Tuning a nanobody against SlyA

The target is SlyA, a transcriptional regulator from Coriobacteriales. The site is a mostly helical surface, with a short loop and neighboring strands at one side.

Target sequence: MVPEDAAGPLFKVINERMQASADADLKEQGLTFAQSQVIVYLIEHAGRALQKEIETSLKVSHPTVSGLVSRLEKNGFVRTWVAEDDRRNKVVELTDKAHDAGDRMRATMRERDRELLAGLDEREQTELIRMLRRIYANVCKQ

Starting nanobody: QVQLQESGGGLVQAGGSLRLSCAASGNTYLLNVMGWYRQAPGKEREFVAAINREGRTNYADSVKGRFTISRDNAKNTVYLQMNSLKPEDTAVYYCASMLYDYWGQGTQVTVSS

Modelled complex:
Amino acid sequence: MVPEDAAGPLFKVINERMQASADADLKEQGLTFAQSQVIVYLIEHAGRALQKEIETSLKVSHPTVSGLVSRLEKNGFVRTWVAEDDRRNKVVELTDKAHDAGDRMRATMRERDRELLAGLDEREQTELIRMLRRIYANVCKQ
Amino acid sequence: QVQLQESGGGLVQAGGSLRLSCAASGNTYLLNVMGWYRQAPGKEREFVAAINREGRTNYADSVKGRFTISRDNAKNTVYLQMNSLKPEDTAVYYCASMLYDYWGQGTQVTVSS
Repeated sequence: MVPEDAAGPLFKVINERMQASADADLKEQGLTFAQSQVIVYLIEHAGRALQKEIETSLKVSHPTVSGLVSRLEKNGFVRTWVAEDDRRNKVVELTDKAHDAGDRMRATMRERDRELLAGLDEREQTELIRMLRRIYANVCKQ
Repeated sequence: QVQLQESGGGLVQAGGSLRLSCAASGNTYLLNVMGWYRQAPGKEREFVAAINREGRTNYADSVKGRFTISRDNAKNTVYLQMNSLKPEDTAVYYCASMLYDYWGQGTQVTVSS
């Protein structure tokens, strides 16, 4: 099916296809998509975040994130503790083991990006990323 | 297409200091979170430190209190200040994109006793 010329439908179809490819790769690594979203969030925040920040960013309920974090902790990918300054705040941190094992995730992200942009020359890729960052800023405005 | 180039490695006496730099060029918008890894002879590569664009940092337990990661977003450069160096810190240090598979060539740090 060919998407309409409007940006929204194109983004939807592109994202759906990218997600299906990512699910297959994650299954090989023993991760669910939801678990990978937590891991990516943590990486983007230098490996540490409050659980509440994860809940807010991913727009996922507290019980669901707690379950995800618990499974990640059991498998050795994160550690958790209660924040010293506020016992209501649970800190979630990637373990050194998770950082060290991240090579496959990084390689997958790079390969996926290369495939997505195939057929575009360097100038086109640079301009596309510039435009996407502008769109990203628009949707993240609060 | 991102290129990462490390500098600042060398030979230093135990207890000394070194400052590593990692200059990024190309499509640097892919470099929200950057970090350092190191690999000693005969050992697996290990995480050292990470920093994101907002300045949030994290460190491996073995370097906390001795190493400081920082960045200059205007220059697209990440730094690793290494103080109180020990012979165990001897390794090739790699600058890396934490989410994407972009790596520098590595810079040798040798700490003599």

All structures and outcomes here are computed predictions, not measurements. Numbering runs sequentially along each chain, without an antibody scheme, and residues are the binder's unless marked as the target's. Each variant is built on the incumbent, the best design so far, and compared with it.

Problem: Asn32 in CDR1 only grazes target Glu44. What does Asn32Arg do?

Solution: It ranks lower and is dropped. Arg32 finds no lasting contact, so a nearby acid does not guarantee a salt bridge.

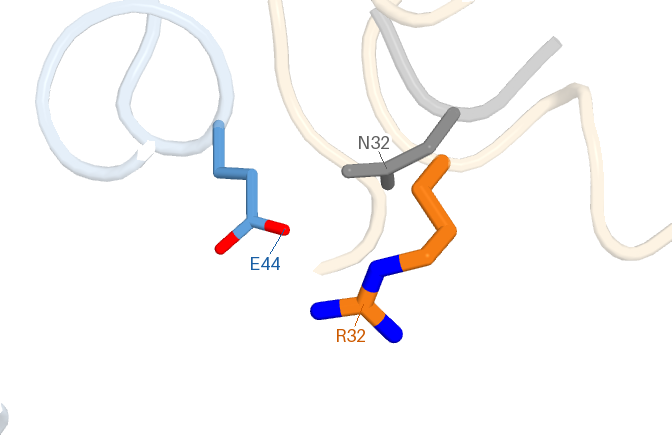
Asn32Arg beside target Glu44, with the old side chain gray, the new one orange and the target blue. Dashes in these pictures mark polar contacts in a single prediction; the description keeps to bonds found in a majority of the models.

Problem: In CDR1, Leu30 brushes target Asp113, Asn32 grazes target Glu44, and Val33 rests against target Ile43 and Glu44. How does Leu30Arg + Asn32Asp + Val33Trp fare?

Solution: It ranks far lower and is discarded. No reliable binding pose emerges. Tryptophan may crowd the valine's spot, or aspartate may repel target Glu44, but the effects cannot be separated.

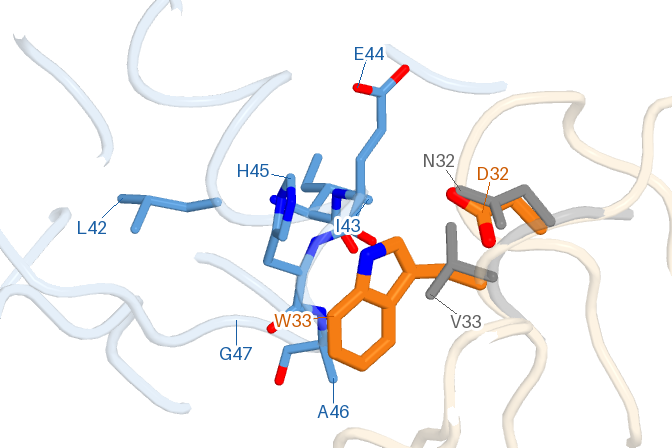
Val33Trp and Asn32Asp overlaid on the earlier pose, near target Ile43 and Glu44.

Problem: Arg56 in CDR2 lies against target His45, hydrogen bonds to the backbone of target Arg48 and forms a salt bridge with target Glu53. What follows from Arg56Asp?

Solution: The variant ranks higher and becomes the incumbent. Asp56 only skims target His45 and Ala46, so the contacts do not explain the gain. Removing a positive charge near target Arg48 may help.

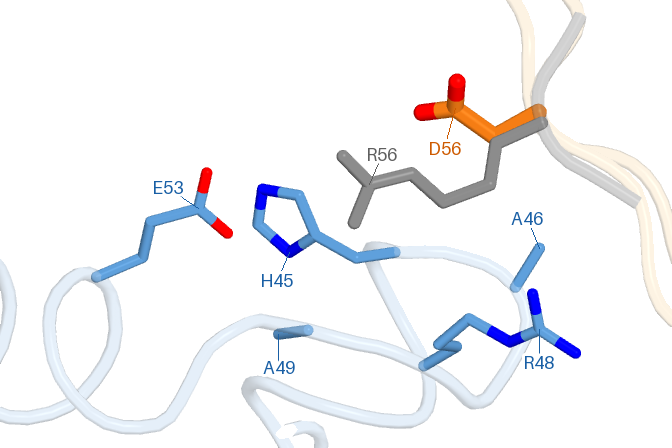
Arg56Asp with target His45, Ala46, Arg48 and Glu53.

Problem: Thr57 grazes target Ala46, whose backbone hydrogen bonds with Asn58. Asp101 in CDR3 lies against target Arg106, Ala107 and Arg110, and its backbone hydrogen bonds to both arginines. What about Thr57Ala + Asn58Tyr + Asp101Glu?

Solution: The set is computed to be strongly unfavorable and is left behind. The binder cannot be placed with confidence, perhaps because larger side chains at 58 and 101 disturb close polar contacts.

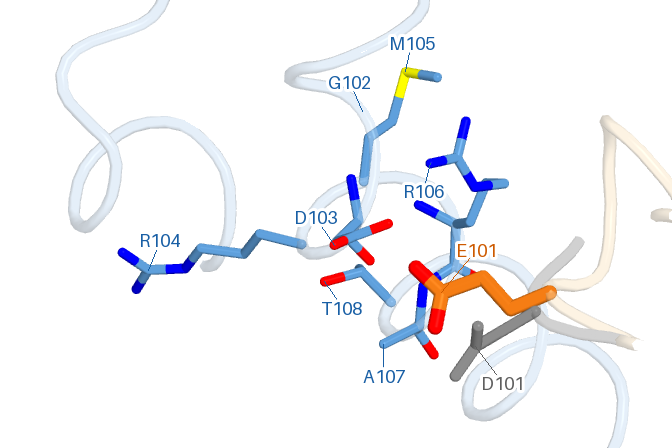
Asp101Glu overlaid on the earlier pose, near target Arg106 and Ala107.

Problem: Asn27 touches target Glu122 and hydrogen bonds to target Gln125. Ser97 brushes target Arg106, which Asp101 also holds. Where does Asn27Gly + Ser97Trp + Asp101Gly rank?

Solution: It ranks far lower, and the incumbent stays. The pose is uncertain. Two glycines could loosen the loops, and tryptophan may not fit at 97.

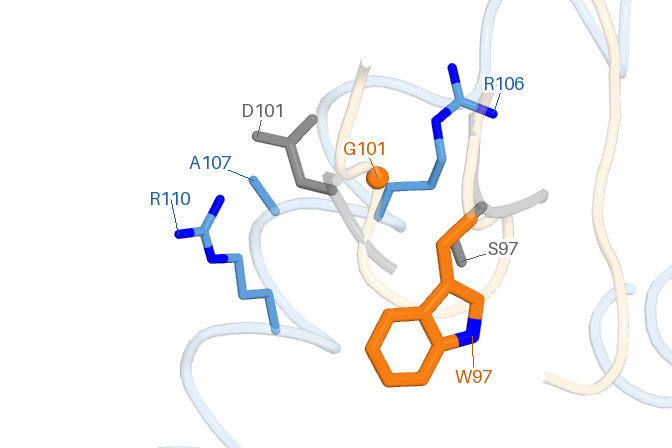
Asp101Gly and Ser97Trp overlaid on the earlier pose, with target Arg106, Ala107 and Arg110.

Problem: Tyr29 in CDR1 hydrogen bonds to target Gln125 and leans on target Gln125 and Ile129. How does Tyr29Lys compare?

Solution: It underperforms badly in silico and is dropped. Lys29 has no stable partner, and Asn27 loses target Glu122 and Gln125. New contacts elsewhere, including a hydrogen bond from Asn58 to target His99, apparently fail to make up for this loss of CDR1 anchoring.

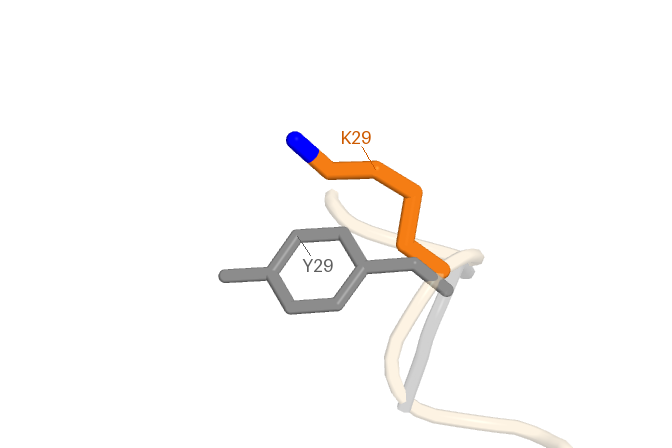
Tyr29Lys with the old binder overlaid on the new pose and no target residue close enough to draw.

Problem: Tyr100 in CDR3 sits against target Met109. What happens when Tyr100Phe removes its hydroxyl?

Solution: The variant ranks far lower, so tyrosine stays. Phe100 touches target Met109, Arg110 and Asp113, but Val33 loses target Ile43 and Leu99 loses target Val40. The ring may settle differently and draw its neighbors off that hydrophobic patch.

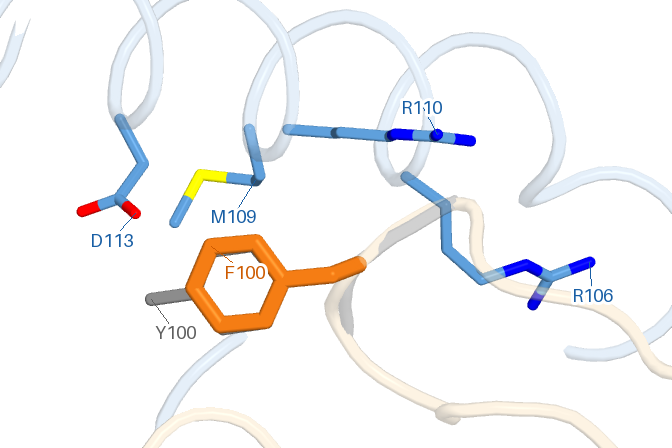
Tyr100Phe with target Met109, Arg110 and Asp113.

Problem: Tyr29 still meets target Gln125 and Ile129, while in CDR2 Thr57 grazes target Ala46 and Tyr59 has no regular partner. What does Tyr29Arg + Thr57Leu + Tyr59Arg do?

Solution: It outperforms the incumbent in silico, and all three changes carry forward. Arg29 forms a salt bridge with target Asp113, and Leu30 settles against the same residue, although Asn27 loses its contacts. Leu57 still only grazes the target and Arg59 makes no lasting contact. Arginine's longer reach and forked tip may supply an anchor that lysine did not, but no variant isolates this change.

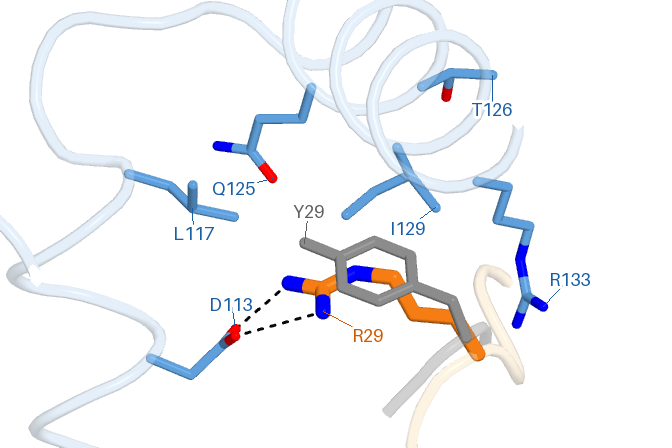
Tyr29Arg with target Asp113, Gln125 and Ile129.

Problem: Asn27 is now free of the target. Leu99 in CDR3 nestles among target Val40, Ile43, Glu44 and Met109, and Tyr100 meets target Met109 and Arg110. How does Asn27Thr + Leu99Phe + Tyr100Lys fare?

Solution: It is computed to be highly unfavorable and is set aside. No dependable pose appears. Phenylalanine may overfill the leucine's space, and lysine may be repelled by target Arg110.

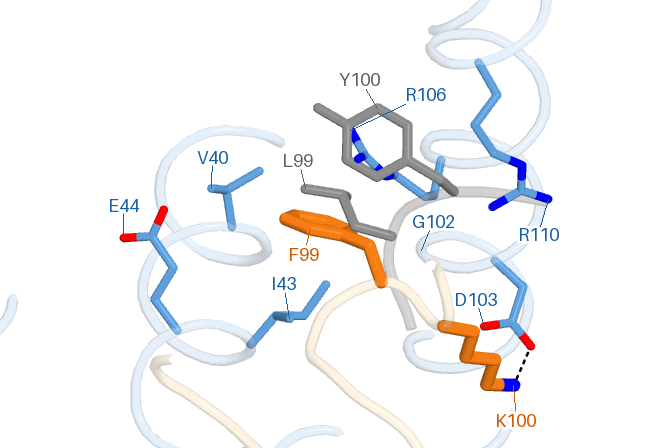
Leu99Phe and Tyr100Lys with target Val40, Ile43, Glu44 and Arg110.

Problem: Thr28 has no regular contact, Asn58 touches target Ala46 and hydrogen bonds to target Glu93, and Leu99 fills the hydrophobic patch. What comes of Thr28Ile + Asn58Thr + Leu99Ile?

Solution: It ranks far below the incumbent, which stays. Thr58 hydrogen bonds to the backbone of target Ala46 and touches target Gly47 and Glu93, without the old bond to that acid. Ile99 misses target Val40, Val33 loses target Ile43, and Tyr100 trades target Met109 for target Asp113, which Leu30 releases. Isoleucine's earlier branch may spoil the fit, though the other changes could contribute.

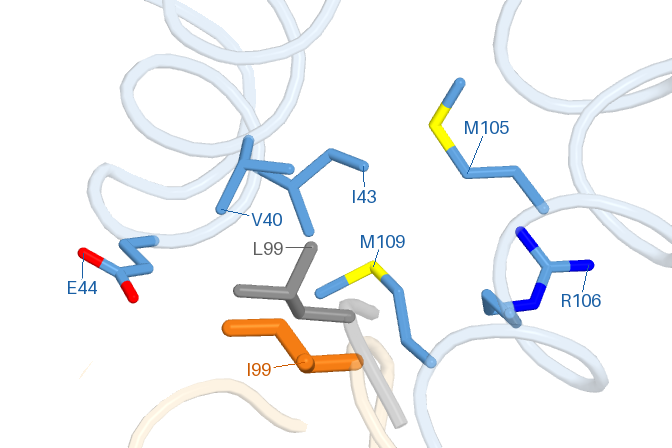
Leu99Ile with target Val40, Ile43, Glu44 and Met109.

Problem: Ile51 in CDR2 skims target Ala46, Asn58 bonds to target Glu93, and Asp101 holds target Arg106 and Arg110. What about Ile51Glu + Asn58Pro + Asp101Asn?

Solution: The variant underperforms severely in silico and is discarded. Its placement is unresolved. Proline cannot offer asparagine's hydrogen bond, and a charge at the usually inward-facing position 51 could unsettle CDR2.

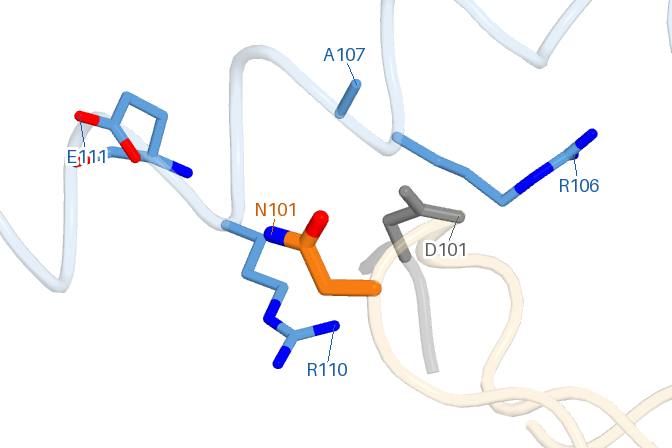
Asp101Asn overlaid on the earlier pose, with target Arg106, Ala107 and Arg110.

Problem: Ile51 and Asp56 lightly touch the target around its Ala46, and Tyr102 in CDR3 lies against target Arg110. Where does Ile51Leu + Asp56Asn + Tyr102Ser land?

Solution: It ranks much lower and is not kept. With no trustworthy pose, the cause is open. Losing the ring against target Arg110 and losing the charge at 56 are both plausible.

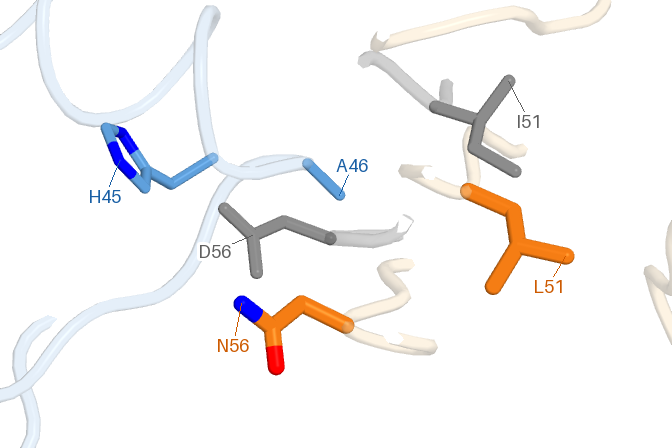
Asp56Asn and Ile51Leu with target His45 and Ala46.

Problem: Leu30 rests on target Asp113. What does Leu30Trp do alone?

Solution: The change is computed to be strongly unfavorable, so leucine remains. The binder has no convincing pose, which suggests that the large ring does not fit beside the Arg29 salt bridge.

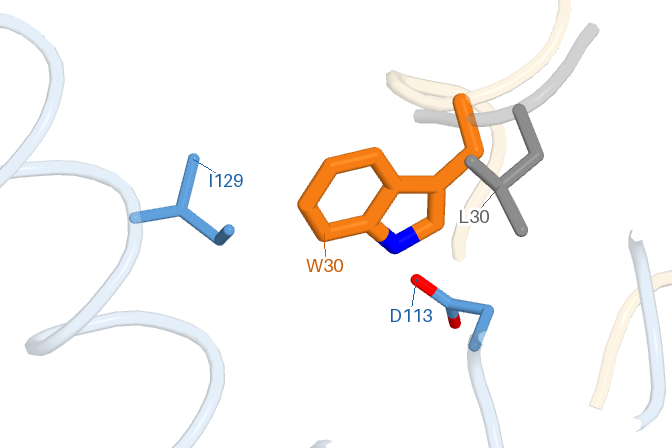
Leu30Trp overlaid on the earlier pose, with target Asp113 and Ile129.

Problem: Val33 contacts target Ile43 and Glu44, Asn58 contacts target Ala46 and Glu93, and Asp101 holds target Arg106 and Arg110. How does Val33Leu + Asn58Arg + Asp101Glu compare?

Solution: It ranks far lower and is dropped. No pose is assured. All three side chains grow at established contacts, so crowding is a reasonable guess.

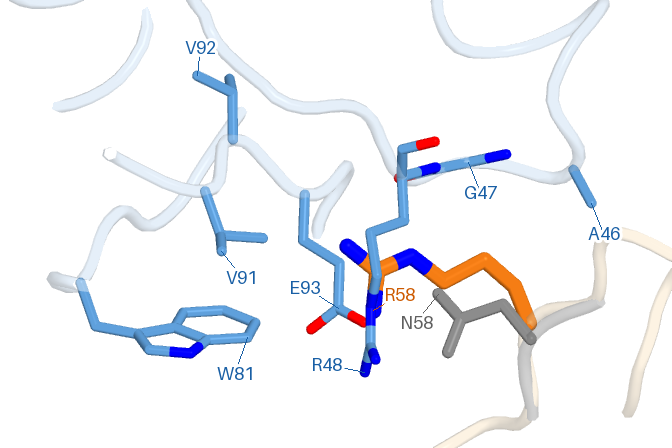
Asn58Arg overlaid on the earlier pose, with target Ala46, Arg48 and Glu93.

Problem: Arg29 pairs with target Asp113, Ala50 in CDR2 touches target Ala46, and Tyr100 covers target Met109 and Arg110. What follows from Arg29Ile + Ala50Leu + Tyr100Asp?

Solution: It underperforms by a wide margin in silico, leaving the incumbent in place. The pose is unreliable. The changes remove a charge pair, add bulk at a close contact and take away a ring, any of which could matter.

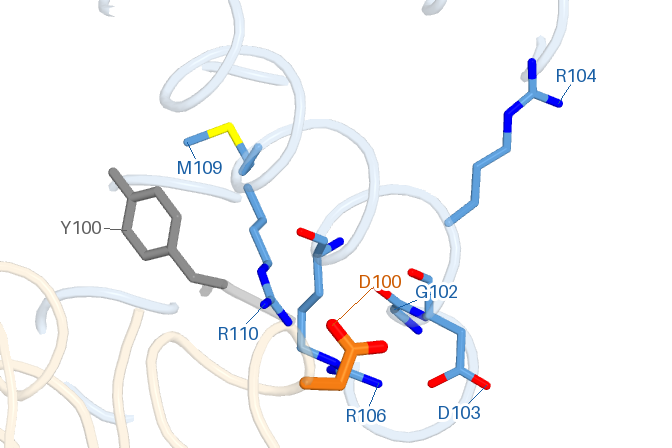
Tyr100Asp overlaid on the earlier pose, with target Arg106, Met109 and Arg110.

Problem: Leu30 meets target Asp113, Leu99 occupies the hydrophobic patch, and Tyr102 meets target Arg110. How does Leu30Gly + Leu99Pro + Tyr102Glu fare?

Solution: The set is computed to be very unfavorable and is not adopted. Gly30 and Glu102 make no lasting contact, and Pro99 only brushes target Ile43, Glu44 and Arg106. The Arg29 salt bridge goes, as does the contact of Val33 with target Ile43. Gains at target Ala46 and His99 seem unable to replace so much packing.

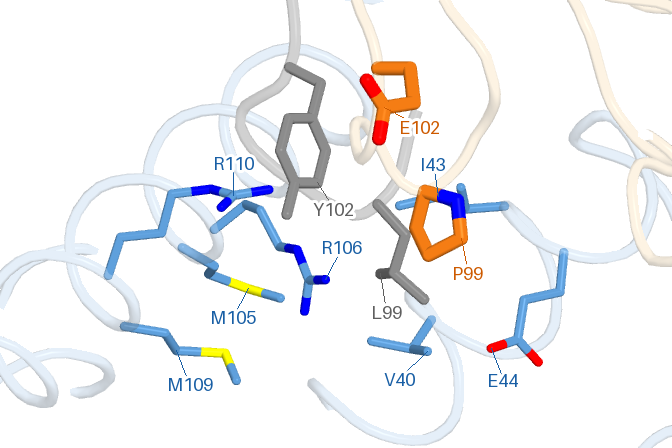
Leu99Pro and Tyr102Glu with target Ile43, Glu44, Arg106 and Arg110.

Problem: Leu99 touches target Val40, Ile43, Glu44 and Met109. What does Leu99Val, one carbon smaller, do?

Solution: It ranks far lower, and leucine stays. No pose is predicted with confidence. Valine is probably too short to span the patch, and it branches early, as isoleucine does.

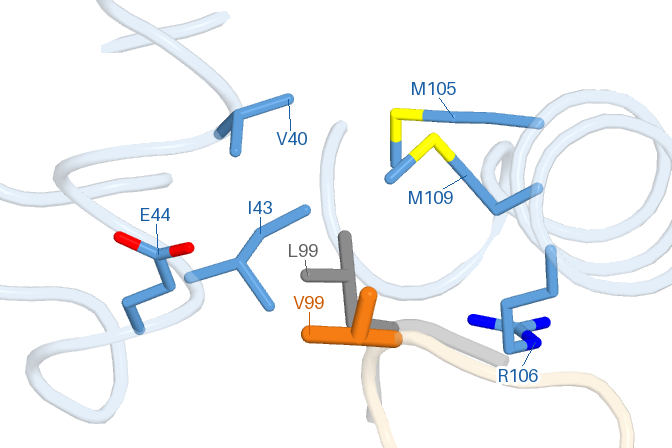
Leu99Val overlaid on the earlier pose, with target Val40, Ile43, Glu44 and Met109.

The best design overall carries Tyr29Arg + Arg56Asp + Thr57Leu + Tyr59Arg. It ranks far higher than the start, and its interface is predicted with moderate confidence.

Final nanobody: QVQLQESGGGLVQAGGSLRLSCAASGNTRLLNVMGWYRQAPGKEREFVAAINREGDLNRADSVKGRFTISRDNAKNTVYLQMNSLKPEDTAVYYCASMLYDYWGQGTQVTVSS

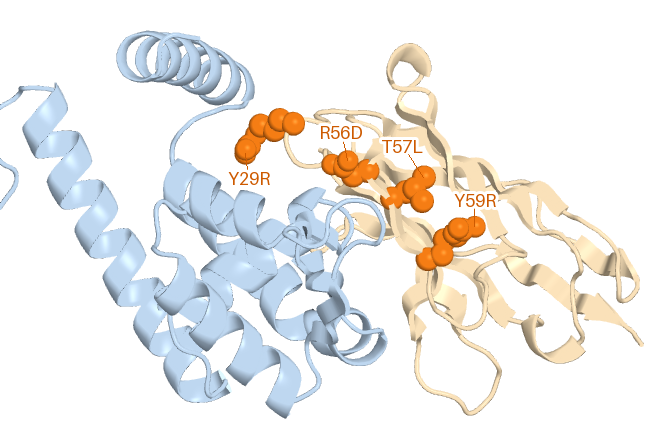
The final complex, with the target pale blue, the binder pale orange and the side chains that differ from the start as orange spheres.

The predictions favor a closely fitted CDR3. Leucine at 99 spans target Val40, Ile43, Glu44 and Met109, with Val33 alongside. Tyrosine is preferred to phenylalanine at 100. Asp101 and Tyr102 follow the target helix bearing Arg106 and Arg110, though both are changed only in combinations. The unaltered framework adds Tyr37 and Phe47 at target His99, and Arg45 at target Asp103.

Around that center, the favored design has arginine at 29 reaching target Asp113, with leucine beside it at 30. Near target Ala46 it keeps a small Ala50 and the hydrogen-bonding Asn52 and Asn58, and it takes aspartate over arginine at 56. The separate value of Leu57 and Arg59 is unknown. The predictions argue against lysine at 29, tryptophan at 30, arginine at 32 and valine at 99. On this surface, even a chemically similar side chain can carry a large predicted cost.